Biochemist: Which surface of thioredoxin does this antibody Fv cover? Here are the sequences.

Target: MKIVVYGTGCANCQALENNARKAVEELGVDAEIVKVKEMDKIFEAGITGTPGLGIDGEIKSMGRIPSADEIKKWINAKK

Starting design: VH: EVQLVQSGAEVKKPGASVKVSCKASGYTFTDHAMHWVRQAPGQGLEWIGGINPKKGITIYRRKFQGRVTMTADTSTSTVYMELSSLRSEDTAVYYCARLAPKYRFYWGQGTLVTVSS VL: DVQVTQSPSSLSASVGDRVTITCRSSQSLTSDDGDNFLSWYLHKPGKAPQLLIYEGSNRASGVPDRFSGSGSGTDFTLTISSLQPEDFATYYCMQSFDLFFTFGQGTKVEIK

Modelled complex:
Amino acid sequence: MKIVVYGTGCANCQALENNARKAVEELGVDAEIVKVKEMDKIFEAGITGTPGLGIDGEIKSMGRIPSADEIKKWINAKK
Amino acid sequence: EVQLVQSGAEVKKPGASVKVSCKASGYTFTDHAMHWVRQAPGQGLEWIGGINPKKGITIYRRKFQGRVTMTADTSTSTVYMELSSLRSEDTAVYYCARLAPKYRFYWGQGTLVTVSS
Amino acid sequence: DVQVTQSPSSLSASVGDRVTITCRSSQSLTSDDGDNFLSWYLHKPGKAPQLLIYEGSNRASGVPDRFSGSGSGTDFTLTISSLQPEDFATYYCMQSFDLFFTFGQGTKVEIK
């Protein structure tokens, strides 16, 4: 499972990354968290507001910070 | 080799619209965003916005929001930028540009748009 | 919106001079990992803009080592250690931190 955090590394981007790491730890899943920080790669992925979150190539959110519980639901739905 | 070829110069009156085209070749058109940048006479470069041609998604600088529309035609590998409600300060050379790794750009040759009464 | 201001707007210098151009942003362009979202370009009349420096301090491939970039946060500097005749151009900084590109207004460098 690959979880992508889209963002240049602002405070909101860091908060999203922390929530994603928390969700992965609490579920005990084998997931890689990857950051995409280049502006054009963020935009080419279809993100028009940062931070963005993707799971296995599917964009789950943009322009907001989902909670760890919300991210857990998305991870469990992919299983 | 990446090539971006733009439509020819335009002369417009205030209040009109202009639509500039940018035909891309030398790469997979839908894999890369296209950006538009202008330069008014004696002024610096000004980024207008960009389009993701695969998804048809656009981002615009706030100053242009409501006046600019960018579209892509994947069958002809062409991006369009339309600017409406033209004013004299919109007189500029308009460039399409594709970003390459490490913030390089491939640039179109530019299109002069002149807005005069 | 991020504002980006260059200084000076123009300068005249002799071959061999050290030239310094500054770029100031209305907000920090440095990420949580310390990456700088600021690039420098050289633009000559009738030519496409040429990348000099990316990510604040990285010299682009093929760019002579007399060009260097430094700075972080809101303040960035392009230095030309020994100006050459081919360096007559206008120089732009550009920020890319907020999904928008914002260019500075440009600095015209004229050779005496």
């Amino acid at each position: 499972m690959k979880i992508v955090v889209y963002g240049t590394g602002c405070a909101n981007c860091q908060a999203l990354e922390n929530n994603a790491r928390k969700a992965v730890e609490e579920l005990g899943v084998d997931a890689e968290i990857v950051k995409v920080k280049e502006m054009d790669k963020i935009f080419e992925a279809g993100i028009t507001g940062t931070p963005g979150l993707g799971i296995d190539g599917e964009i789950k959110s943009m322009g907001r910070i989902p909670s760890a519980d919300e991210i857990k639901k998305w991870i469990n739905a992919k299983k | 080799e990446v090539q971006l070829v733009q439509s020819g110069a335009e002369v417009k009156k205030p209040g009109a619209s202009v639509k500039v085209s940018c035909k891309a070749s030398g790469y997979t058109f839908t894999d890369h965003a296209m950006h538009w940048v202008r330069q008014a006479p004696g002024q610096g470069l000004e980024w207008i916005g960009g389009i993701n041609p695969k998804k048809g998604i656009t981002i615009y600088r706030r100053k242009f929001q409501g006046r600019v529309t960018m579209t892509a035609d994947t069958s002809t590998s062409t991006v369009y930028m339309e600017l409406s409600s033209l004013r004299s300060e919109d007189t500029a050379v308009y460039y399409c540009a594709r970003l390459a790794p490490k913030y390089r750009f491939y640039w179109g040759q530019g299109t002069l748009v002149t807005v005069s009464s | 919106d991020v504002q980006v201001t260059q200084s000076p707007s123009s300068l005249s210098a002799s071959v061999g001079d050290r030239v310094t151009i500054t770029c100031r942003s209305s907000q920090s362009l440095t990420s949580d990992d310390g990456d700088n979202f600021l690039s420098w370009y050289l633009h000559k009349p009738g030519k496409a803009p040429q990348l000099l420096i990316y990510e604040g301090s990285n010299r682009a491939s093929g760019v002579p080592d007399r060009f260097s970039g430094s700075g972080s946060g809101t303040d960035f500097t392009l230095t030309i250690s020994s100006l050459q005749p081919e360096d007559f151009a206008t120089y732009y900084c550009m920020q890319s931190f907020d999904l928008f590109f914002t260019f500075g207004q440009g600095t015209k460098v004229e050779i005496k």

Structural biologist: It covers the target's loop from T8 to C10, the lysines K35 and K37, and a stretch from M39 to T50, where hydrophobic M39, I42 and F43 sit beside acidic D40 and E44. Every structure and binding verdict here comes from computation rather than experiment. Binder residues carry HC or LC, for heavy or light chain, and target residues have no prefix. Numbering runs sequentially along each chain, and the template is the best design so far.

Biochemist: Round one pairs HC A33S with LC D32L. The alanine, in CDR-H1, rests against F43 and hydrogen-bonds to E44 through its backbone. The aspartate, in CDR-L1, contacts G9 and Q14 and forms a salt bridge with K37, but lies near acidic E17. Would these substitutions make the binder better?

Structural biologist: Probably, yes, and the pair enters the template. HC S33 keeps F43 and hydrogen-bonds to D40 through both side chain and backbone. LC L32 retains Q14 and a backbone bond to G9, shedding both the salt bridge and the nearby like charge. The bonds to D40 offer a plausible reason, though neither substitution is isolated.

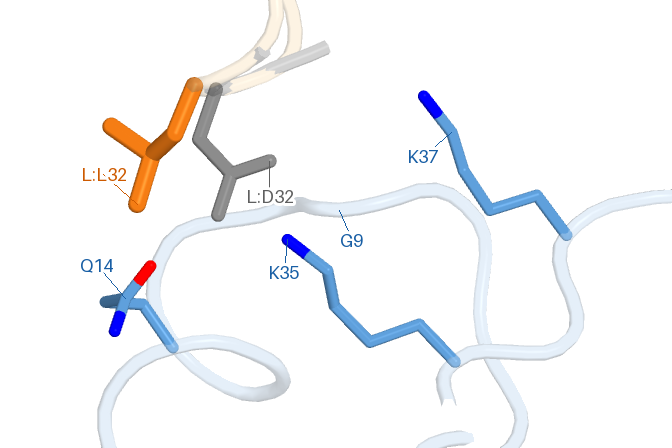
LC D32L beside target G9, Q14, K35 and K37, with the old side chain gray, the new one orange and target residues blue. These views use one predicted model apiece and draw its polar contacts as dashes; some don't hold up in repeat predictions, and the text doesn't count them.

Biochemist: Round two brings LC D98E and LC L99N in CDR-L3. The aspartate grazes T50, while the leucine nestles among M39, I42, T48 and T50. Is that a gain or a loss for binding, in your view?

Structural biologist: Seemingly neither; the prediction is a wash, so the template stays. Both new residues only brush M39. Giving up the leucine's packing should be costly, but HC N52 gains hydrogen bonds to the backbone of F43 and E44, which may compensate.

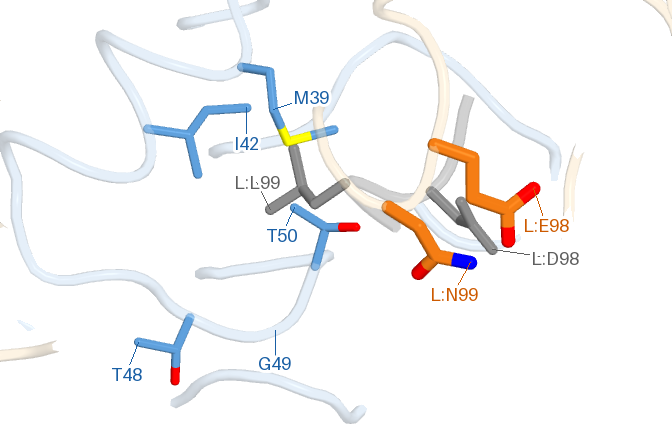
LC L99N and LC D98E with target M39, I42, T48, G49 and T50.

Biochemist: Round three tries LC D33Y and LC D98Y. The first aspartate, in CDR-L1, forms salt bridges with K35 and K37, and the second just reaches T50. In what direction, if any, would binding move?

Structural biologist: Downward, by prediction, so both are dropped. LC Y33 lies against G9 and both lysines, hydrogen-bonding to K35, while LC Y98 finds no lasting partner. HC S33 also loses its bonds to D40. A neutral ring may be a poor replacement for a carboxylate between lysines, although the blame could be shared.

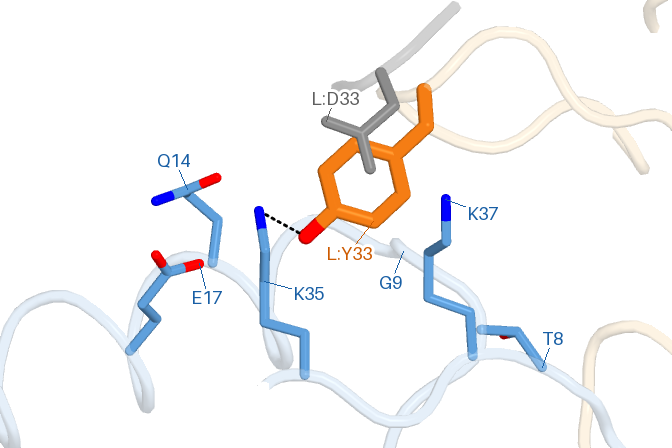
LC D33Y with target T8, G9, Q14, E17, K35 and K37.

Biochemist: Round four combines HC D31H, at a CDR-H1 position that skims D40, with LC F101I, whose CDR-L3 ring leans on M39. How does this compare with the template?

Structural biologist: It probably underperforms, and is set aside. HC H31 still only skims D40, but LC I101 loses hold of M39, as does HC Y103. I suspect the shorter, branched side chain leaves the methionine less well covered.

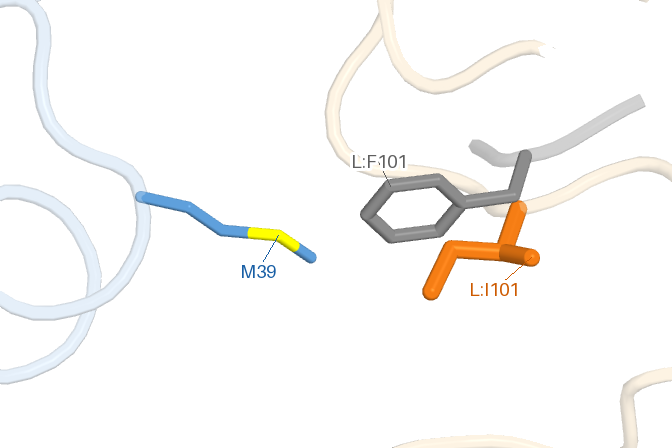
LC F101I with target M39.

Biochemist: Round five has HC H35I and LC F37S. The CDR-H1 histidine sits against M39, and the CDR-L1 phenylalanine against T8. Does the pair weaken or strengthen binding?

Structural biologist: It weakens predicted binding, so neither is kept. Neither replacement maintains contact with the target, and LC F97 slips away from G9. Removing both rings probably leaves gaps, but I cannot divide the cost between them.

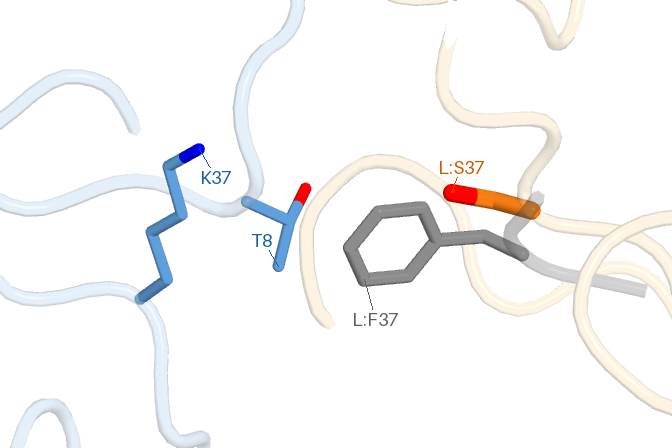
LC F37S with target T8 and K37.

Biochemist: Round six makes HC H35V alone, replacing that same histidine beside M39. Would it make the binder better?

Structural biologist: Probably not; it looks worse, and the histidine stays. Valine makes no consistent contact, HC S33 loses F43, and HC Y103 loses its bond to the M39 backbone. The histidine seems to supply reach, and perhaps support for its neighbours, that a branched aliphatic side chain lacks.

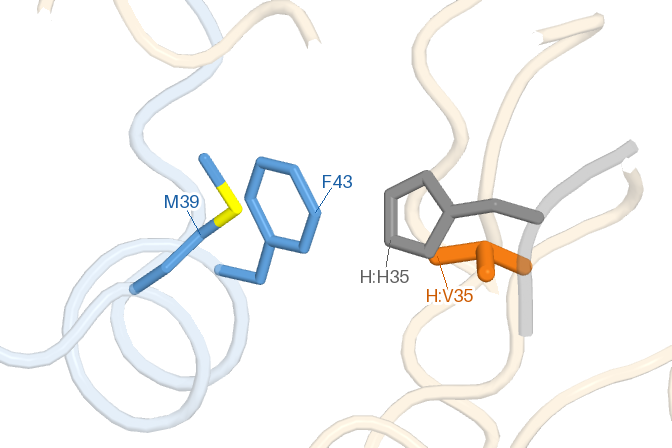
HC H35V with target M39 and F43.

Biochemist: Round seven is HC N52L, in CDR-H2, where the asparagine lies against F43. Would you call that a gain or a loss?

Structural biologist: Seemingly neither, leaving the template unchanged. The leucine touches both F43 and E44, and HC Y103 picks up E38, but HC K55 loses its hydrogen bond to the E44 backbone. The added packing may simply offset the lost bond.

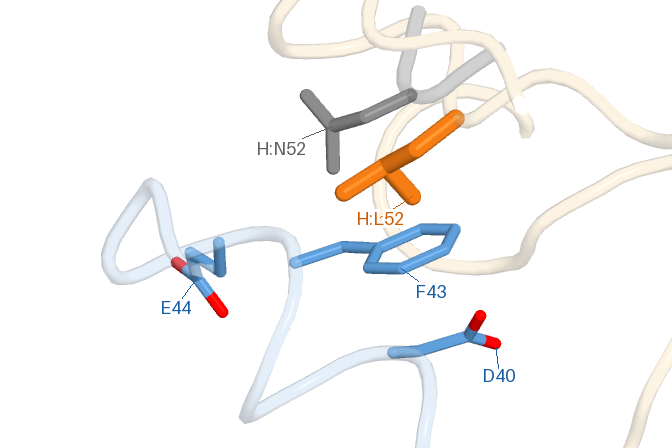
HC N52L with target D40, F43 and E44.

Biochemist: Round eight joins HC Y103T with LC F101V. Both rings contact M39, and the CDR-H3 tyrosine also hydrogen-bonds to the backbone of K37 and M39. Which way, if any, would binding move?

Structural biologist: It is predicted to stay put, so neither is adopted. The threonine merely grazes E38 and the valine M39, while HC L99 gains contact with D40. The contacts don't explain why losing both rings is tolerated. Given round four, replacing the tyrosine might offset a cost at LC position 101.

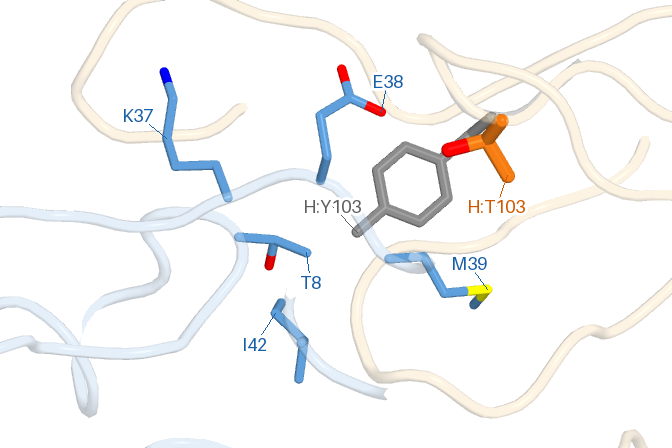
HC Y103T with target T8, K37, E38, M39 and I42.

Biochemist: Round nine tries HC L99D and LC F100L. The CDR-H3 leucine presses on M39, and the CDR-L3 phenylalanine brushes T48. How do you rate this against the template?

Structural biologist: It probably matches the template, which stays. HC D99 meets D40 and sits near E44, an awkward gathering of acids, and LC L100 has no stable contact. HC S33 loses its bonds to D40, but HC N52 gains bonds to the backbone of F43 and E44, perhaps restoring the balance.

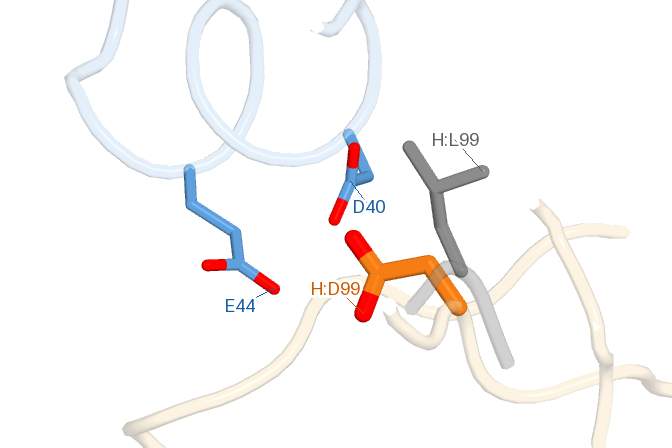
HC L99D with target D40 and E44, the old binder overlaid on the new pose.

Biochemist: Round ten is HC N52S, again replacing the asparagine next to F43. Does it weaken or strengthen binding?

Structural biologist: Neither; modelled binding is steady, and the asparagine remains. Serine keeps the F43 contact, and no other contacts change. With leucine also tolerated, this position seems undemanding about size and polarity.

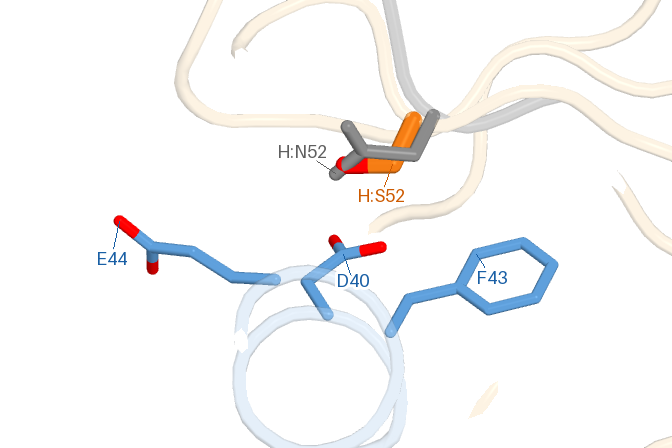
HC N52S with target D40, F43 and E44.

Biochemist: Round eleven puts HC Y103D and HC F105L into CDR-H3. The tyrosine touches M39 and bonds to the backbone there and at K37, while the phenylalanine has no regular target contact. Would these make the binder better?

Structural biologist: Probably, yes, and both join the template. Yet HC D103 scarcely reaches M39, HC L105 makes no lasting contact, and LC F97 loses G9, so the contacts don't account for it. The smaller residues might let the loop settle more comfortably, but that is speculation, and neither earns the credit alone.

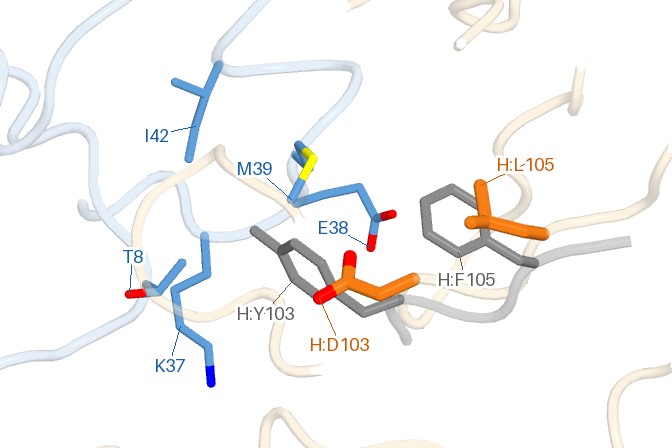
HC Y103D and HC F105L with target T8, K37, E38, M39 and I42.

Biochemist: Round twelve pairs HC L99V with LC F97Y. The leucine now contacts M39 and D40. The CDR-L3 phenylalanine covers T8 and C10, with its backbone bonded to T8. Is this a gain or a loss?

Structural biologist: Seemingly a loss in predicted binding, so the template holds. The tyrosine preserves those contacts, but valine only brushes M39 and D40. Its shorter reach may be the problem, despite a new bond from HC H32 to D40, though I cannot rule out the tyrosine's hydroxyl.

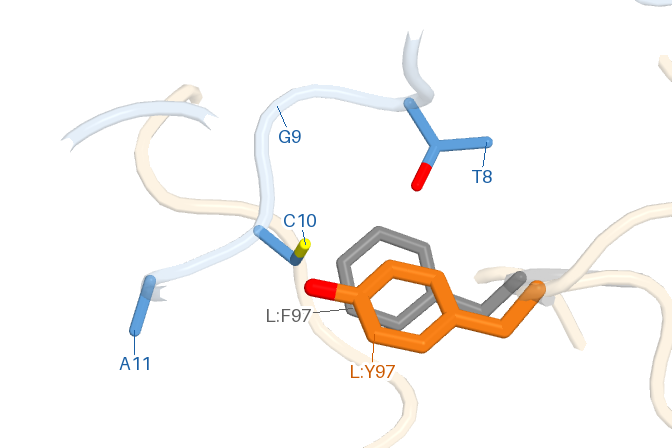
LC F97Y with target T8, G9, C10 and A11.

Biochemist: Round thirteen is LC S96A, at a CDR-L3 serine in glancing contact with T8 and M39. In what direction, if any, does binding go?

Structural biologist: In none, as computed, and the serine is retained. Alanine makes the same faint contacts, and LC F97 regains G9. The hydroxyl apparently contributes little.

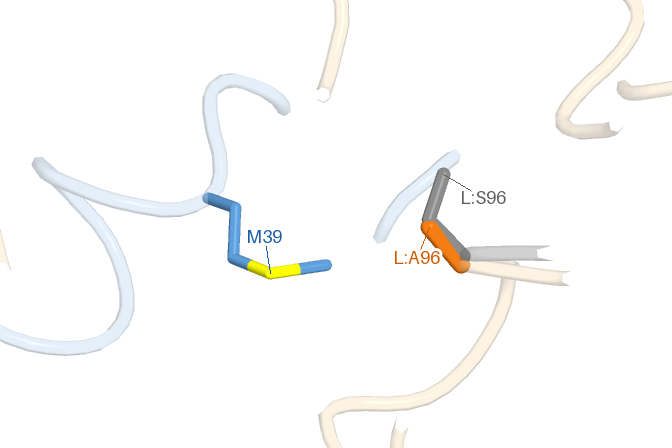
LC S96A with target M39.

Biochemist: Round fourteen combines HC S33Y and LC F97I. The serine bonds to D40 and touches F43, and the phenylalanine lies over T8 and C10. How does this fare against the template?

Structural biologist: It probably underperforms by a wide margin, and is discarded. HC Y33 keeps F43 but loses the bonds to D40, and HC K54 leaves E44. LC I97 keeps C10 and the backbone bond to T8, but loses the packing against T8. Disturbing two separate anchors together may explain so large a drop.

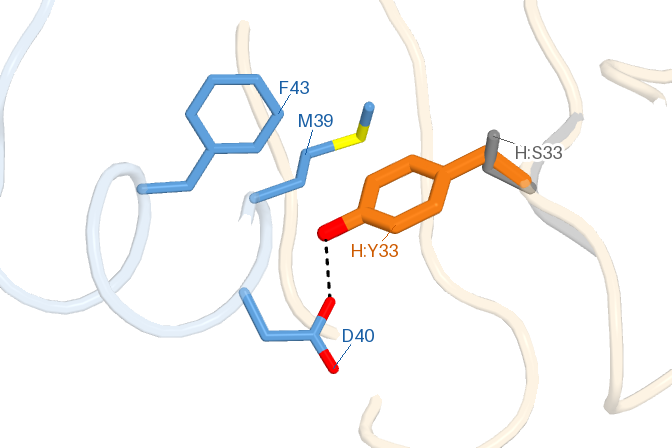
HC S33Y with target M39, D40 and F43, the old binder overlaid on the new pose.

Biochemist: Round fifteen is LC L32D, restoring the starting residue. The leucine touches Q14 and shares a backbone hydrogen bond with G9. Does this weaken or strengthen binding?

Structural biologist: It strengthens predicted binding and becomes the template. The aspartate keeps those contacts, fits against G9 and forms salt bridges with K35 and K37, while LC F97 recovers G9. Attraction to the lysines apparently outweighs repulsion from E17. That hints that HC A33S drives the gain in round one, although the surrounding sequence differs.

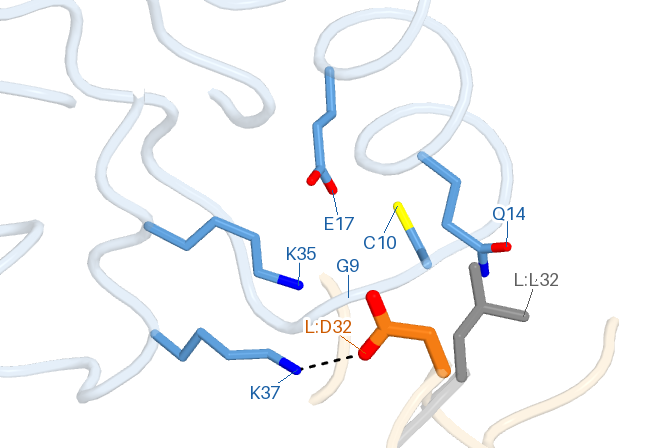
LC L32D with target G9, C10, Q14, E17, K35 and K37.

Biochemist: Which design is best overall?

Structural biologist: That one, which carries HC A33S, HC Y103D and HC F105L with the original light chain. It is predicted to be far better than the start, with a confidently modelled interface.

Final design: VH: EVQLVQSGAEVKKPGASVKVSCKASGYTFTDHSMHWVRQAPGQGLEWIGGINPKKGITIYRRKFQGRVTMTADTSTSTVYMELSSLRSEDTAVYYCARLAPKDRLYWGQGTLVTVSS VL: DVQVTQSPSSLSASVGDRVTITCRSSQSLTSDDGDNFLSWYLHKPGKAPQLLIYEGSNRASGVPDRFSGSGSGTDFTLTISSLQPEDFATYYCMQSFDLFFTFGQGTKVEIK

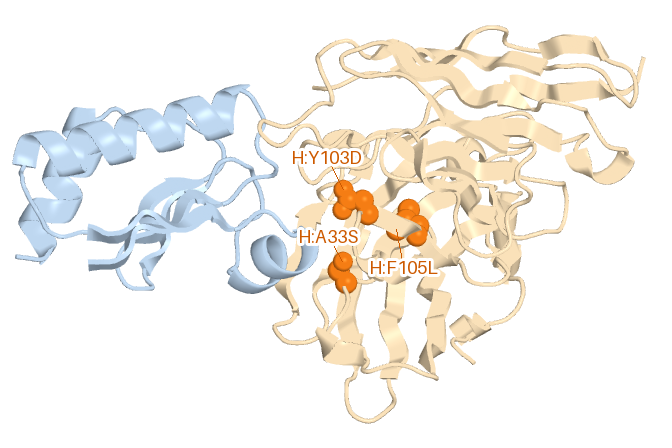
The whole final complex, with the target pale blue, the binder pale orange and the side chains that differ from the start as orange spheres.

Biochemist: So what does this target want from a binder?

Structural biologist: The predictions favor acids at LC positions 32 and 33, facing K35 and K37, and a small hydrogen-bond donor at HC position 33 for D40. Around M39 they favor HC H35 and, less certainly, the reach of HC L99 and LC F101. Aromatic LC F37 and LC F97 seem to suit the T8 loop, though that evidence comes from paired substitutions. CDR-H2 covers F43 and E44, and LC L99 lies between M39 and the T48 loop, but both HC position 52 and LC position 99 show some tolerance.

HC positions 103 and 105 appear not to need rings, with aspartate and leucine preferred as a pair. The predictions argue against neutralizing the acids near the lysines, putting bulk at HC position 33, or trading HC H35 and the rings on the T8 loop for smaller side chains.